User: The target is a GCN5-related N-acetyltransferase from Hyphomicrobiales, and the starting design is an antibody Fv. How does it sit on the target?

Target: MTDFQWVEKLAPEQYSEFHEFYSKEWWTSERTLDDVTHMLAHCDLLLFCLDAESRIAGFARVLTDFTFKAMVFDVIVSEKHRGQGLGQALVERILNQEKLKRVKSFELYCPERLVPFYEKLGFVKGTSSLLFNQR

Starting design: VH: QVQLVQSGAEVKKPGASVKVSCKAFGYTFTSDAIHWVRQAPGQGLEWVGWINPYFDFTNYAQKFQGRVTMTRDTSISTAYMELSRLRSDDTAVYYCAREPLDLMFLDIWGQGTMVTVSS VL: DIQMTQSPSSVSASVGDRVTIACRASESIENLLNWYQQRPGKAPQLLIYAASTLQSGVPSRFSGSGSGTDFTLTINSLQPEDFATYYCQQTSSSTYTFGGGTKLEIK

Predicted structure:
């Protein structure tokens, strides 16, 4: 990944830029800056990819018990940086994190159209049902 | 310039094995998947499988399970497809093709390698 | 594996004609369908992806449509270089299957 920088946290002055980047997805578009800021403070692992101009190009977040399971959420690559392997790089860096070395299972949710992408990264489609209690 | 360059034509007897190489130029080899697709003379395209060269994960069409092995050498940006227990109906041009992982299409194809299986 | 059926298997047409090629999937693949053009003696080239999006450099006389199980490639006002074989391919599963191909021949 030529000219990309990888960081695990942002400076507070970057949170507005991140919110703009983050809110472009259909599942994130209604999330407020306050809620996103709260989310960033409560994830077990954050991963940000910065381009050559230090602008946010990619993101992923993890919730985990550091032992049995790690849930990977919000794997996002900006549209202008797609096709450059950043999605794979985000996942690879999460899977190889030293502090996650004890984790037995990495899991995620994705639309059906993305199953082939994640299968190339070693994920296997599960058989369990996903049940919701939404508020 | 982005390109895939394949090894030369092969002539084999039934029961032998063949290993075709596919060398990548002009991009980061481990960023994208490599697919193998074959085409028998006068016939259509047949998908054989893919390899992710970063993780060394593979997936093969059911028809080729147990006979095909896809490997790579990242130090020389080269993918390989080996097909064993060759039969006359394995005679085909074998192509490698690049898939940018987030785009789900085959945008760069090698020139093809003719493999002929005859007694 | 998802089966892809192309029709017709061949078509004869003249320069300037409009040609339509069909592709049907054995189950819904949403819009995860690509079209490739293969000229005689050459490797295939990507023409259309995501059912309807033209690859960079592809002439506007080519168009793709469809979703779910039924897809169409249309070539308006055929040119001499368009006489080739056309393949659809699904990318909805990790086994990227091709259709049988449609050979477009000069009449």
């Amino acid at each position: 990944m030529t000219d990309f920088q990888w960081v695990e946290k942002l400076a507070p002055e970057q949170y507005s830029e991140f919110h703009e980047f983050y809110s472009k997805e259909w599942w994130t578009s209604e999330r407020t800056l306050d809620d996103v800021t709260h989310m960033l403070a409560h994830c077990d692992l954050l991963l940000f990819c910065l381009d050559a101009e230090s602008r946010i190009a990619g993101f992923a977040r993890v919730l985990t018990d550091f032992t049995f399971k790690a849930m990977v959420f919000d794997v996002i690559v900006s549209e202008k940086h797609r096709g450059q392997g950043l999605g794979q790089a985000l996942v690879e860096r999460i899977l190889n994190q030293e502090k996650l070395k004890r984790v037995k299972s990495f899991e995620l949710y994705c639309p059906e159209r993305l199953v082939p992408f994640y299968e190339k990264l070693g994920f296997v489609k599960g058989t369990s049902s996903l049940l919701f209690n939404q508020r | 310039q982005v390109q895939l360059v394949q090894s030369g034509a092969e002539v084999k007897k039934p029961g032998a094995s063949v290993k075709v190489s596919c060398k990548a130029f002009g991009y980061t080899f481990t960023s994208d998947a490599i697919h193998w697709v074959r085409q028998a003379p006068g016939q259509g395209l047949e998908w054989v499988g893919w390899i992710n060269p970063y993780f060394d994960f593979t997936n093969y069409a059911q028809k080729f399970q147990g006979r095909v092995t896809m490997t790579r050498d990242t130090s020389i940006s080269t993918a390989y497809m080996e097909l064993s227990r060759l039969r006359s109906d394995d005679t085909a041009v074998y192509y490698c093709a690049r898939e940018p992982l987030d785009l789900m299409f085959l945008d760069i194809w090698g020139q093809g390698t003719m493999v002929t299986v005859s007694s | 594996d998802i089966q892809m059926t192309q029709s017709p298997s061949s078509v004869s047409a003249s320069v300037g004609d409009r040609v339509t090629i069909a592709c049907r999937a054995s189950e819904s693949i949403e819009n995860l369908l690509n079209w490739y053009q293969q000229r005689p003696g050459k490797a295939p080239q990507l023409l259309i992806y995501a059912a309807s999006t033209l690859q960079s450099g592809v002439p506007s006389r080519f168009s793709g449509s469809g979703s779910g199980t039924d897809f169409t490639l249309t070539i308006n006002s055929l040119q001499p270089e368009d006489f080739a074989t056309y393949y659809c391919q699904q990318t909805s599963s990790s086994t990227y299957t091709f259709g049988g191909g449609t050979k477009l021949e000069i009449k």

Expert: It covers two helical stretches and their neighbouring loops. I number each chain sequentially and mark binder residues VH or VL; unmarked residues belong to the target.

VH CDR2 lies against Gln88, Glu92 and Leu121, while VH CDR3 reaches Gly83, Leu114 and Phe117. The VL loops meet Arg113 and Glu119, and both chains contact Lys120. Each effect reflects how a model rates a predicted interface, so structures and outcomes alike are computed, not measured. Every mutant is built on and compared with the working design, the best one so far.

User: What happens with VH Leu103Phe and VL Ser93Ala together?

Expert: VH Leu103 rests against Gly83, and VL Ser93 only grazes Pro116. The pair is predicted to impair binding severely, so the start remains the working design. The mutant has no reliable modelled position. A rigid ring may fit poorly against the Gly83 loop, but the two replacements cannot be judged separately.

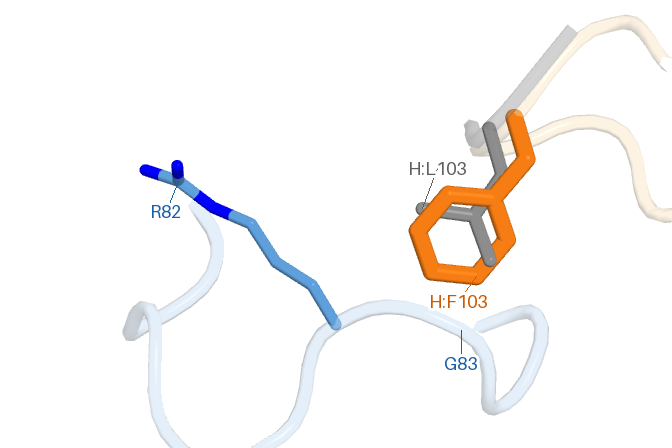
VH Leu103Phe is shown beside target Arg82 and Gly83, with the old side chain gray, the new one orange and target residues blue. In every panel, a dashed line is a polar contact in that particular model; the text counts only contacts that most of the models share.

User: What about VH Phe55Lys?

Expert: VH Phe55 lies across Gln88, Glu92, Leu95 and Leu121. The predicted effect is strongly negative, and the model cannot place the mutant with confidence. The two leucines make this patch partly hydrophobic, and a flexible, charged lysine probably covers it less well than a flat ring.

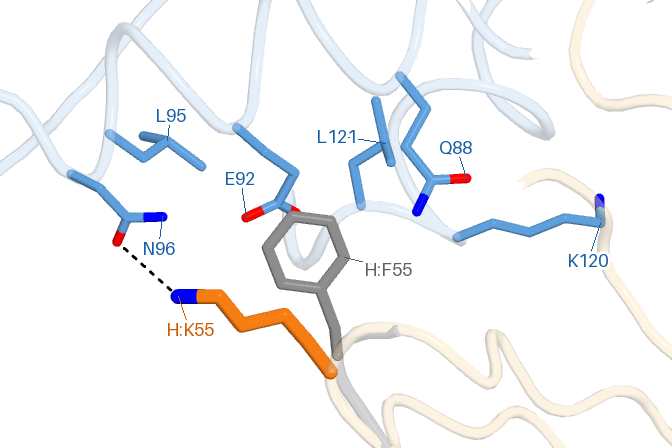
VH Phe55Lys is shown among target Gln88, Glu92, Leu95 and Leu121.

User: And VH Phe55Ile?

Expert: This exchanges the same ring, on the same patch, for a branched hydrophobic side chain. It too is predicted to diminish binding greatly, with no dependable contacts to inspect. Hydrophobicity alone seems insufficient here; the reach and broad face of phenylalanine probably matter as well.

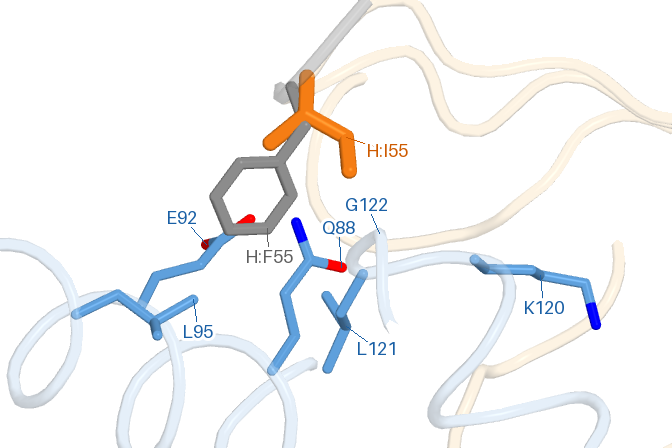
VH Phe55Ile appears with target Gln88, Glu92, Leu95 and Leu121.

User: How does VH Trp50Pro fare?

Expert: VH Trp50 presses against Glu119 and Lys120. Proline is predicted to impair binding sharply, and the bound arrangement becomes uncertain. Losing the large indole likely removes a wall beside Lys120, and proline may also distort the binder's backbone.

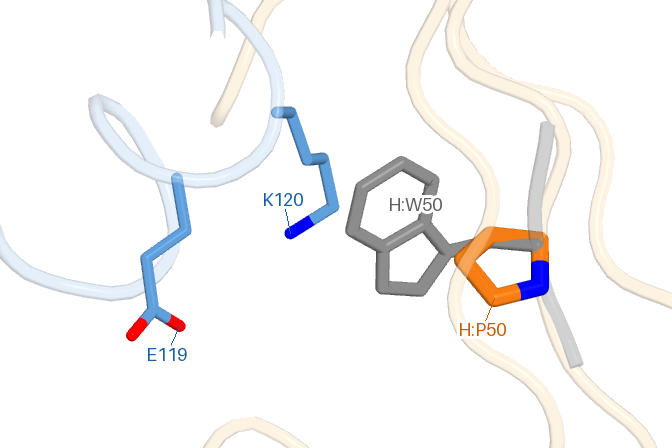
VH Trp50Pro is laid onto the working design's pose, beside target Glu119 and Lys120.

User: What does VH Trp50Glu do?

Expert: It puts an acid where the indole meets Glu119 and Lys120. The predicted effect is again strongly negative, and no trustworthy pose emerges. Glutamate could in principle pair with Lys120, but it could also repel Glu119. The simplest inference from both replacements is that the large aromatic surface is needed.

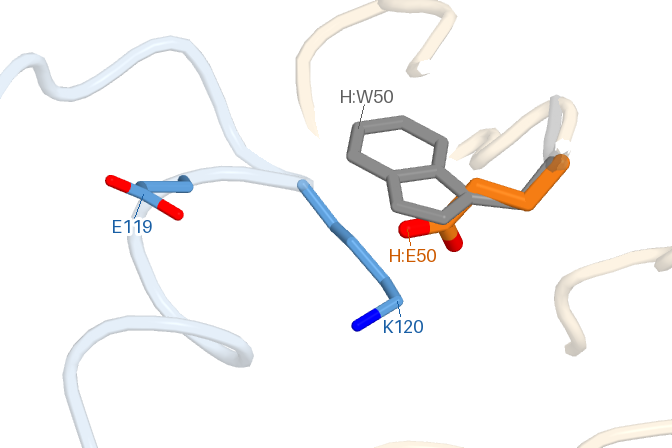
VH Trp50Glu is overlaid on the working design's pose, near target Glu119 and Lys120.

User: How about VH Glu99Asp?

Expert: VH Glu99 forms a salt bridge with Lys120. Although the charge is preserved, the replacement is predicted to diminish binding greatly. The mutant's placement is unresolved, but aspartate is one methylene shorter and may not reach the lysine's amino group.

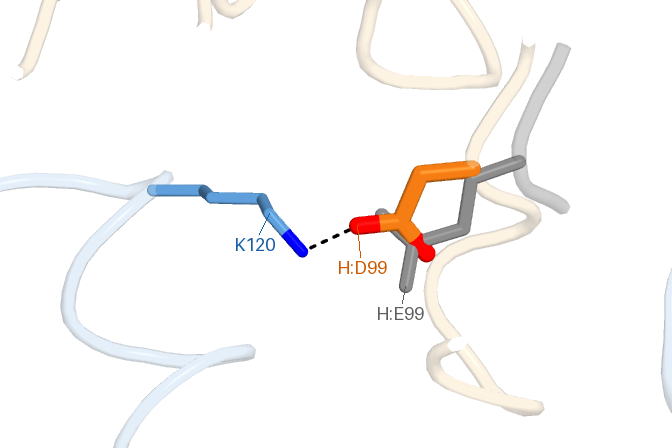
VH Glu99Asp is shown with target Lys120.

User: What follows from combining VH Tyr54Gln and VL Tyr96Thr?

Expert: VH Tyr54 leans on Gln88 and Glu92 and hydrogen-bonds to the latter, while VL Tyr96 hydrogen-bonds to Lys120. Together the replacements have a large negative predicted effect, leaving no credible pose. Both new side chains are polar, yet they may lack the reach and packing surface of tyrosine. Either or both could be responsible.

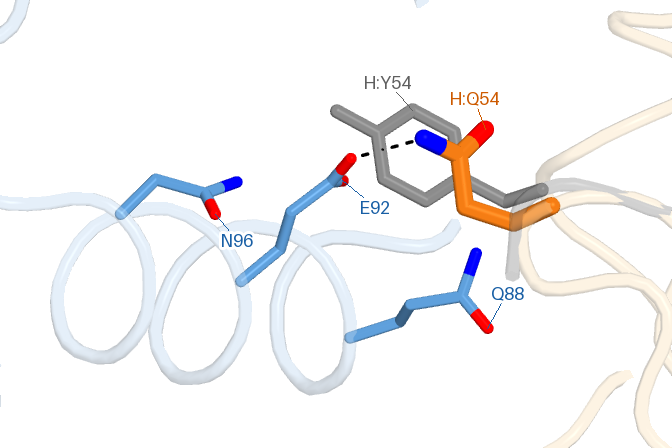
VH Tyr54Gln appears beside target Gln88, Glu92 and Asn96.

User: And VH His35Trp?

Expert: VH His35 makes only marginal contact with Lys120. Tryptophan is predicted to impair binding severely, and its contacts cannot be read reliably. The larger ring may crowd the residues around Lys120 or disturb the junction of VH and VL. Little target contact need not mean room to grow.

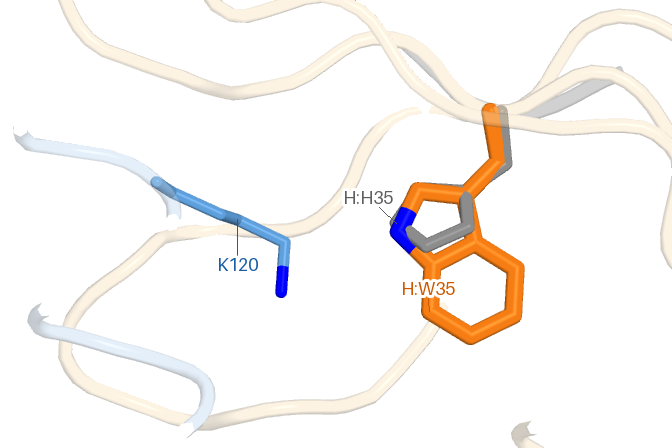
VH His35Trp is drawn with target Lys120.

User: What is predicted for VH Asn52Leu?

Expert: VH Asn52 hydrogen-bonds to Gln88 and to the backbone of Lys120, bridging the two helical stretches. The predicted effect is strongly negative, with no settled binding position. Leucine is similar in size, but its side chain cannot form hydrogen bonds, which likely explains the loss.

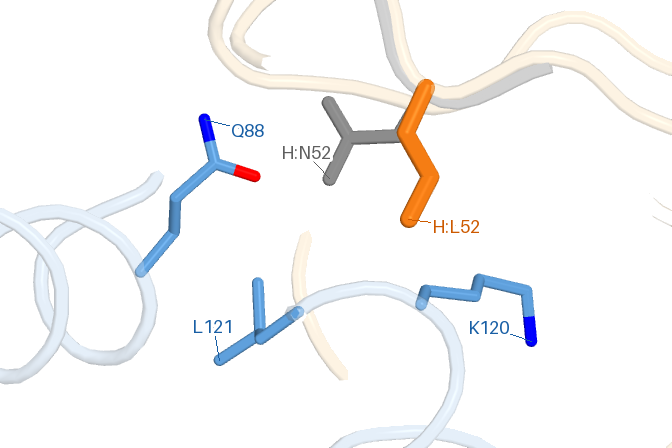
VH Asn52Leu is laid onto the working design's pose, with target Gln88, Lys120 and Leu121.

User: What about VL Ser92Tyr?

Expert: VL Ser92 just brushes Pro116. Tyrosine is predicted to improve binding, and this mutant becomes the working design. The new ring lies against Glu112 and Arg113. Charged residues also have hydrocarbon stems, and tyrosine probably covers these while its hydroxyl tolerates the polar surroundings.

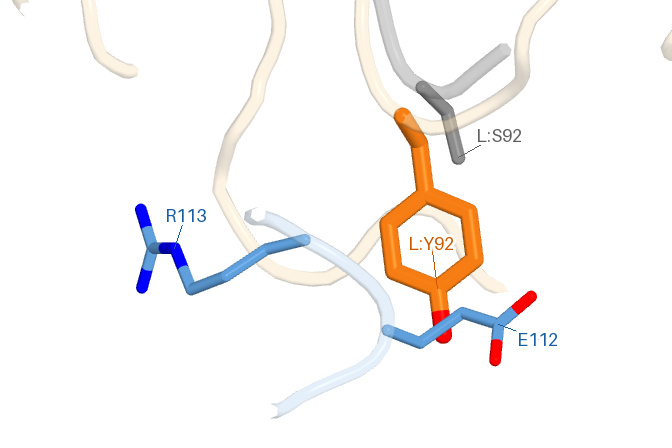
VL Ser92Tyr is shown beside target Glu112 and Arg113.

User: How do VH Thr30Ser and VH Phe55Ser do together?

Expert: VH Thr30 hydrogen-bonds through its backbone to Gln88, and VH Phe55 covers the patch around Leu95 and Leu121. The pair is predicted to diminish binding greatly, and the pose is uncertain. Serine could keep a backbone bond but cannot stand in for a ring. The other VH Phe55 mutants make that position the likelier cause, though this one does not isolate it.

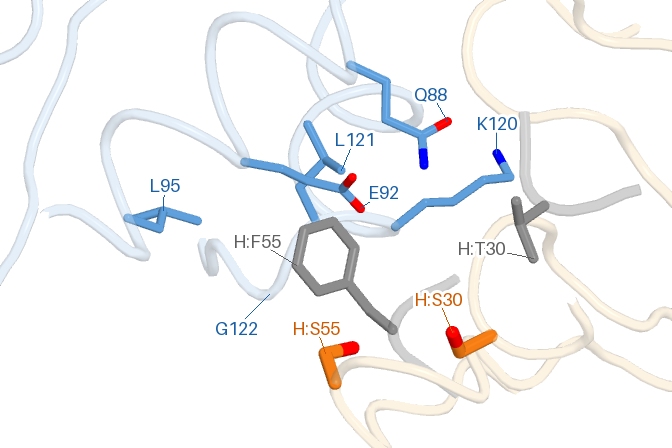
VH Phe55Ser and VH Thr30Ser appear with target Gln88, Glu92, Leu95 and Leu121.

User: What does VH Asn52Leu do with VL Tyr92 present?

Expert: VH Asn52 still links Gln88 to the Lys120 backbone. Once more, leucine is predicted to impair binding severely, without a dependable pose. The added VL packing apparently cannot make up for those hydrogen bonds.

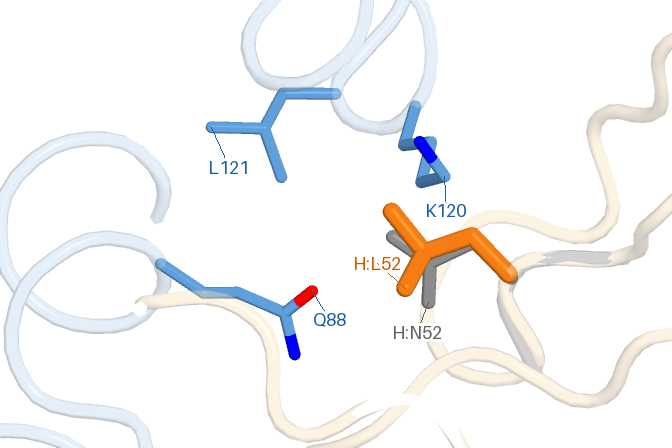
VH Asn52Leu is overlaid on the working design's pose, near target Gln88, Lys120 and Leu121.

User: And VH Leu101Ile?

Expert: VH Leu101 touches Gln88, Phe117 and Lys120. The predicted effect is positive, so the replacement joins VL Ser92Tyr in the working design. Isoleucine stays against Phe117 and Lys120 but gives up Gln88. Those contacts do not explain the gain, though branching nearer the backbone might suit the loop's shape.

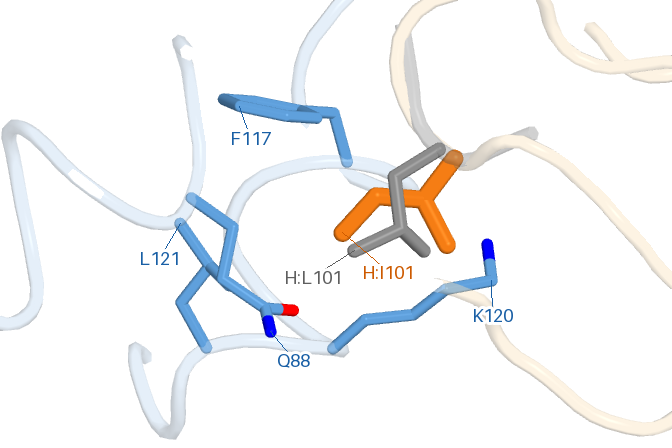
VH Leu101Ile is shown among target Gln88, Phe117, Lys120 and Leu121.

User: How does VL Ser93Thr fare?

Expert: VL Ser93 lightly touches Pro116. Predicted binding is essentially unchanged, and the working design keeps serine. Threonine makes the same glancing contact, so its extra methyl group seems to add nothing useful.

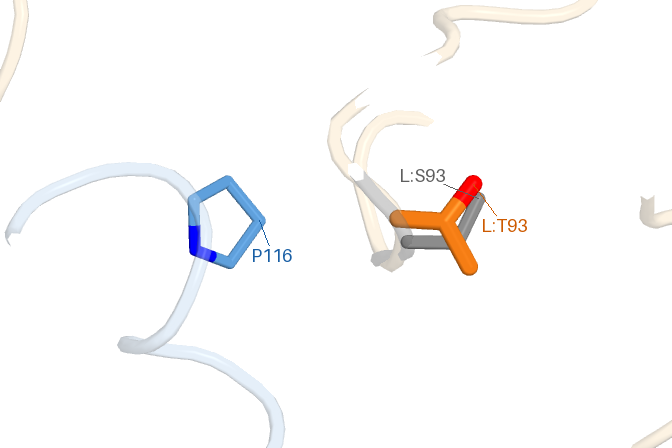
VL Ser93Thr is drawn beside target Pro116.

User: What happens with VH Ser31Asp?

Expert: VH Ser31 skims Met1, Gly85 and Gln88. Aspartate is predicted to diminish binding and is not kept. It makes a backbone hydrogen bond to Gln88, so the contacts offer no clear explanation. A second negative charge directly beside VH Asp32 may be unfavorable.

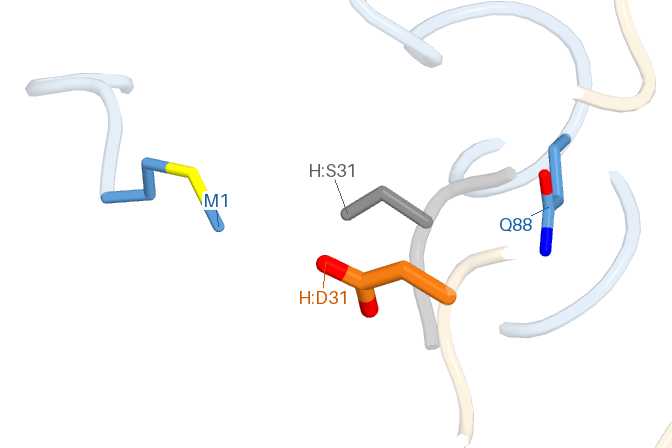
VH Ser31Asp appears with target Met1 and Gln88.

User: What about VH Asp32Tyr with VL Asn31Asp?

Expert: Neither original residue has a consistent target contact. The pair is predicted to boost binding greatly, and both replacements enter the working design. VH Tyr32 rests on Gly83 and hydrogen-bonds to its backbone, VL Asp31 forms a salt bridge with Arg113, and VH Pro100 now also meets Gly83.

Glycine leaves its backbone accessible, which plausibly suits a ring tipped with a hydroxyl, while aspartate complements arginine's charge. How much each replacement contributes is unknown.

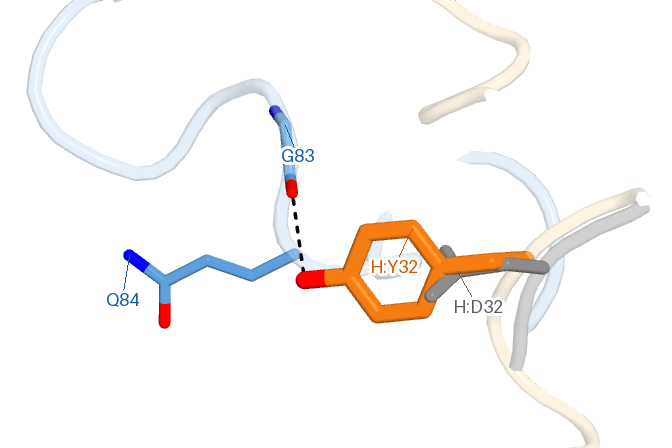
VH Asp32Tyr is shown beside target Gly83 and Gln84.

User: And VH Asp102Tyr?

Expert: VH Asp102 hydrogen-bonds to the Gly83 backbone and lies against Phe117. The predicted effect is strongly negative, so aspartate stays. Tyrosine retains the Phe117 contact but loses the hydrogen bond. VH Tyr32 also loses its bond and packing with Gly83, and VH Thr30 its backbone bond to Gln88.

A new hydrogen bond from VH Tyr54 to Asn96 and packing of VH Glu99 against Lys120 evidently do not compensate. The bulky ring probably shifts the VH loops away from Gly83.

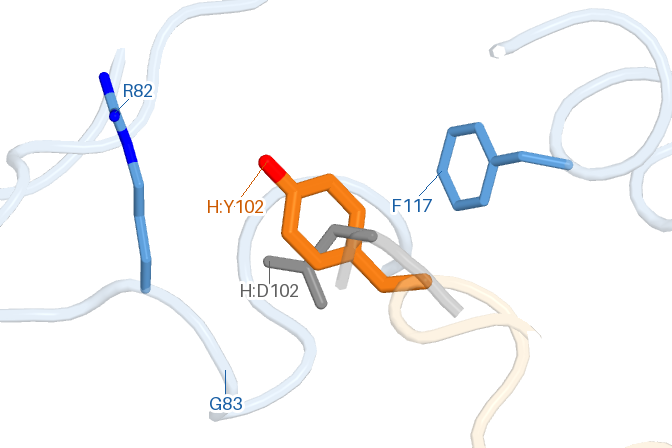
VH Asp102Tyr is drawn with target Arg82, Gly83 and Phe117.

User: Which design comes out best overall?

Expert: The one carrying VH Asp32Tyr, VH Leu101Ile, VL Asn31Asp and VL Ser92Tyr. Together these are predicted to improve binding greatly over the start, and the interface is modelled with confidence.

Final design: VH: QVQLVQSGAEVKKPGASVKVSCKAFGYTFTSYAIHWVRQAPGQGLEWVGWINPYFDFTNYAQKFQGRVTMTRDTSISTAYMELSRLRSDDTAVYYCAREPIDLMFLDIWGQGTMVTVSS VL: DIQMTQSPSSVSASVGDRVTIACRASESIEDLLNWYQQRPGKAPQLLIYAASTLQSGVPSRFSGSGSGTDFTLTINSLQPEDFATYYCQQTYSSTYTFGGGTKLEIK

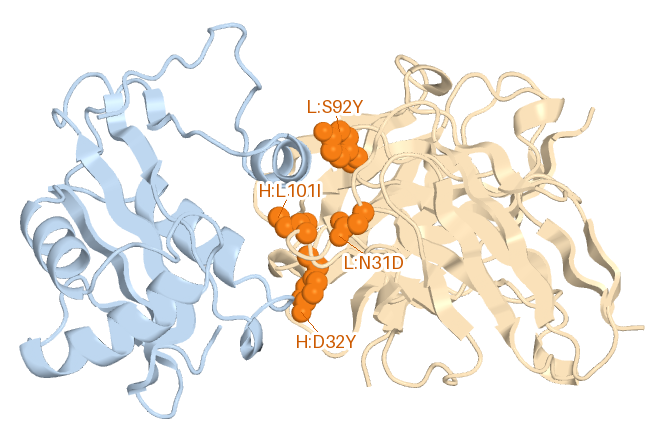
The whole final complex is shown with the target pale blue, the binder pale orange and side chains that differ from the start as orange spheres.

User: What does this target want from a binder?

Expert: The predictions favor a close fit around Lys120: a long acid at VH Glu99, a broad ring at VH Trp50, a hydrogen-bonding hydroxyl at VL Tyr96 and a branched hydrophobe at VH Ile101. Alongside, they favor the amide of VH Asn52 bridging Gln88 and the Lys120 backbone, and the ring of VH Phe55 over Leu121, with VH Tyr54 bonding to Glu92.

On one flank, the favored design meets Arg113 with a ring, VL Tyr92, and the acids VL Glu30 and VL Asp31. On the other, it bonds to the Gly83 backbone through VH Tyr32 and the compact VH Asp102. Support for VH Tyr32, VH Tyr54, VL Asp31 and VL Tyr96 comes from paired replacements, and for VL Glu30 from contacts alone.

The predictions argue against shortening VH Glu99, removing the central rings, making VH Asn52 nonpolar, putting an acid at VH Ser31, or placing large rings at VH His35 or VH Asp102. They favor keeping the centre's chemistry and adding complementary contacts at the edges.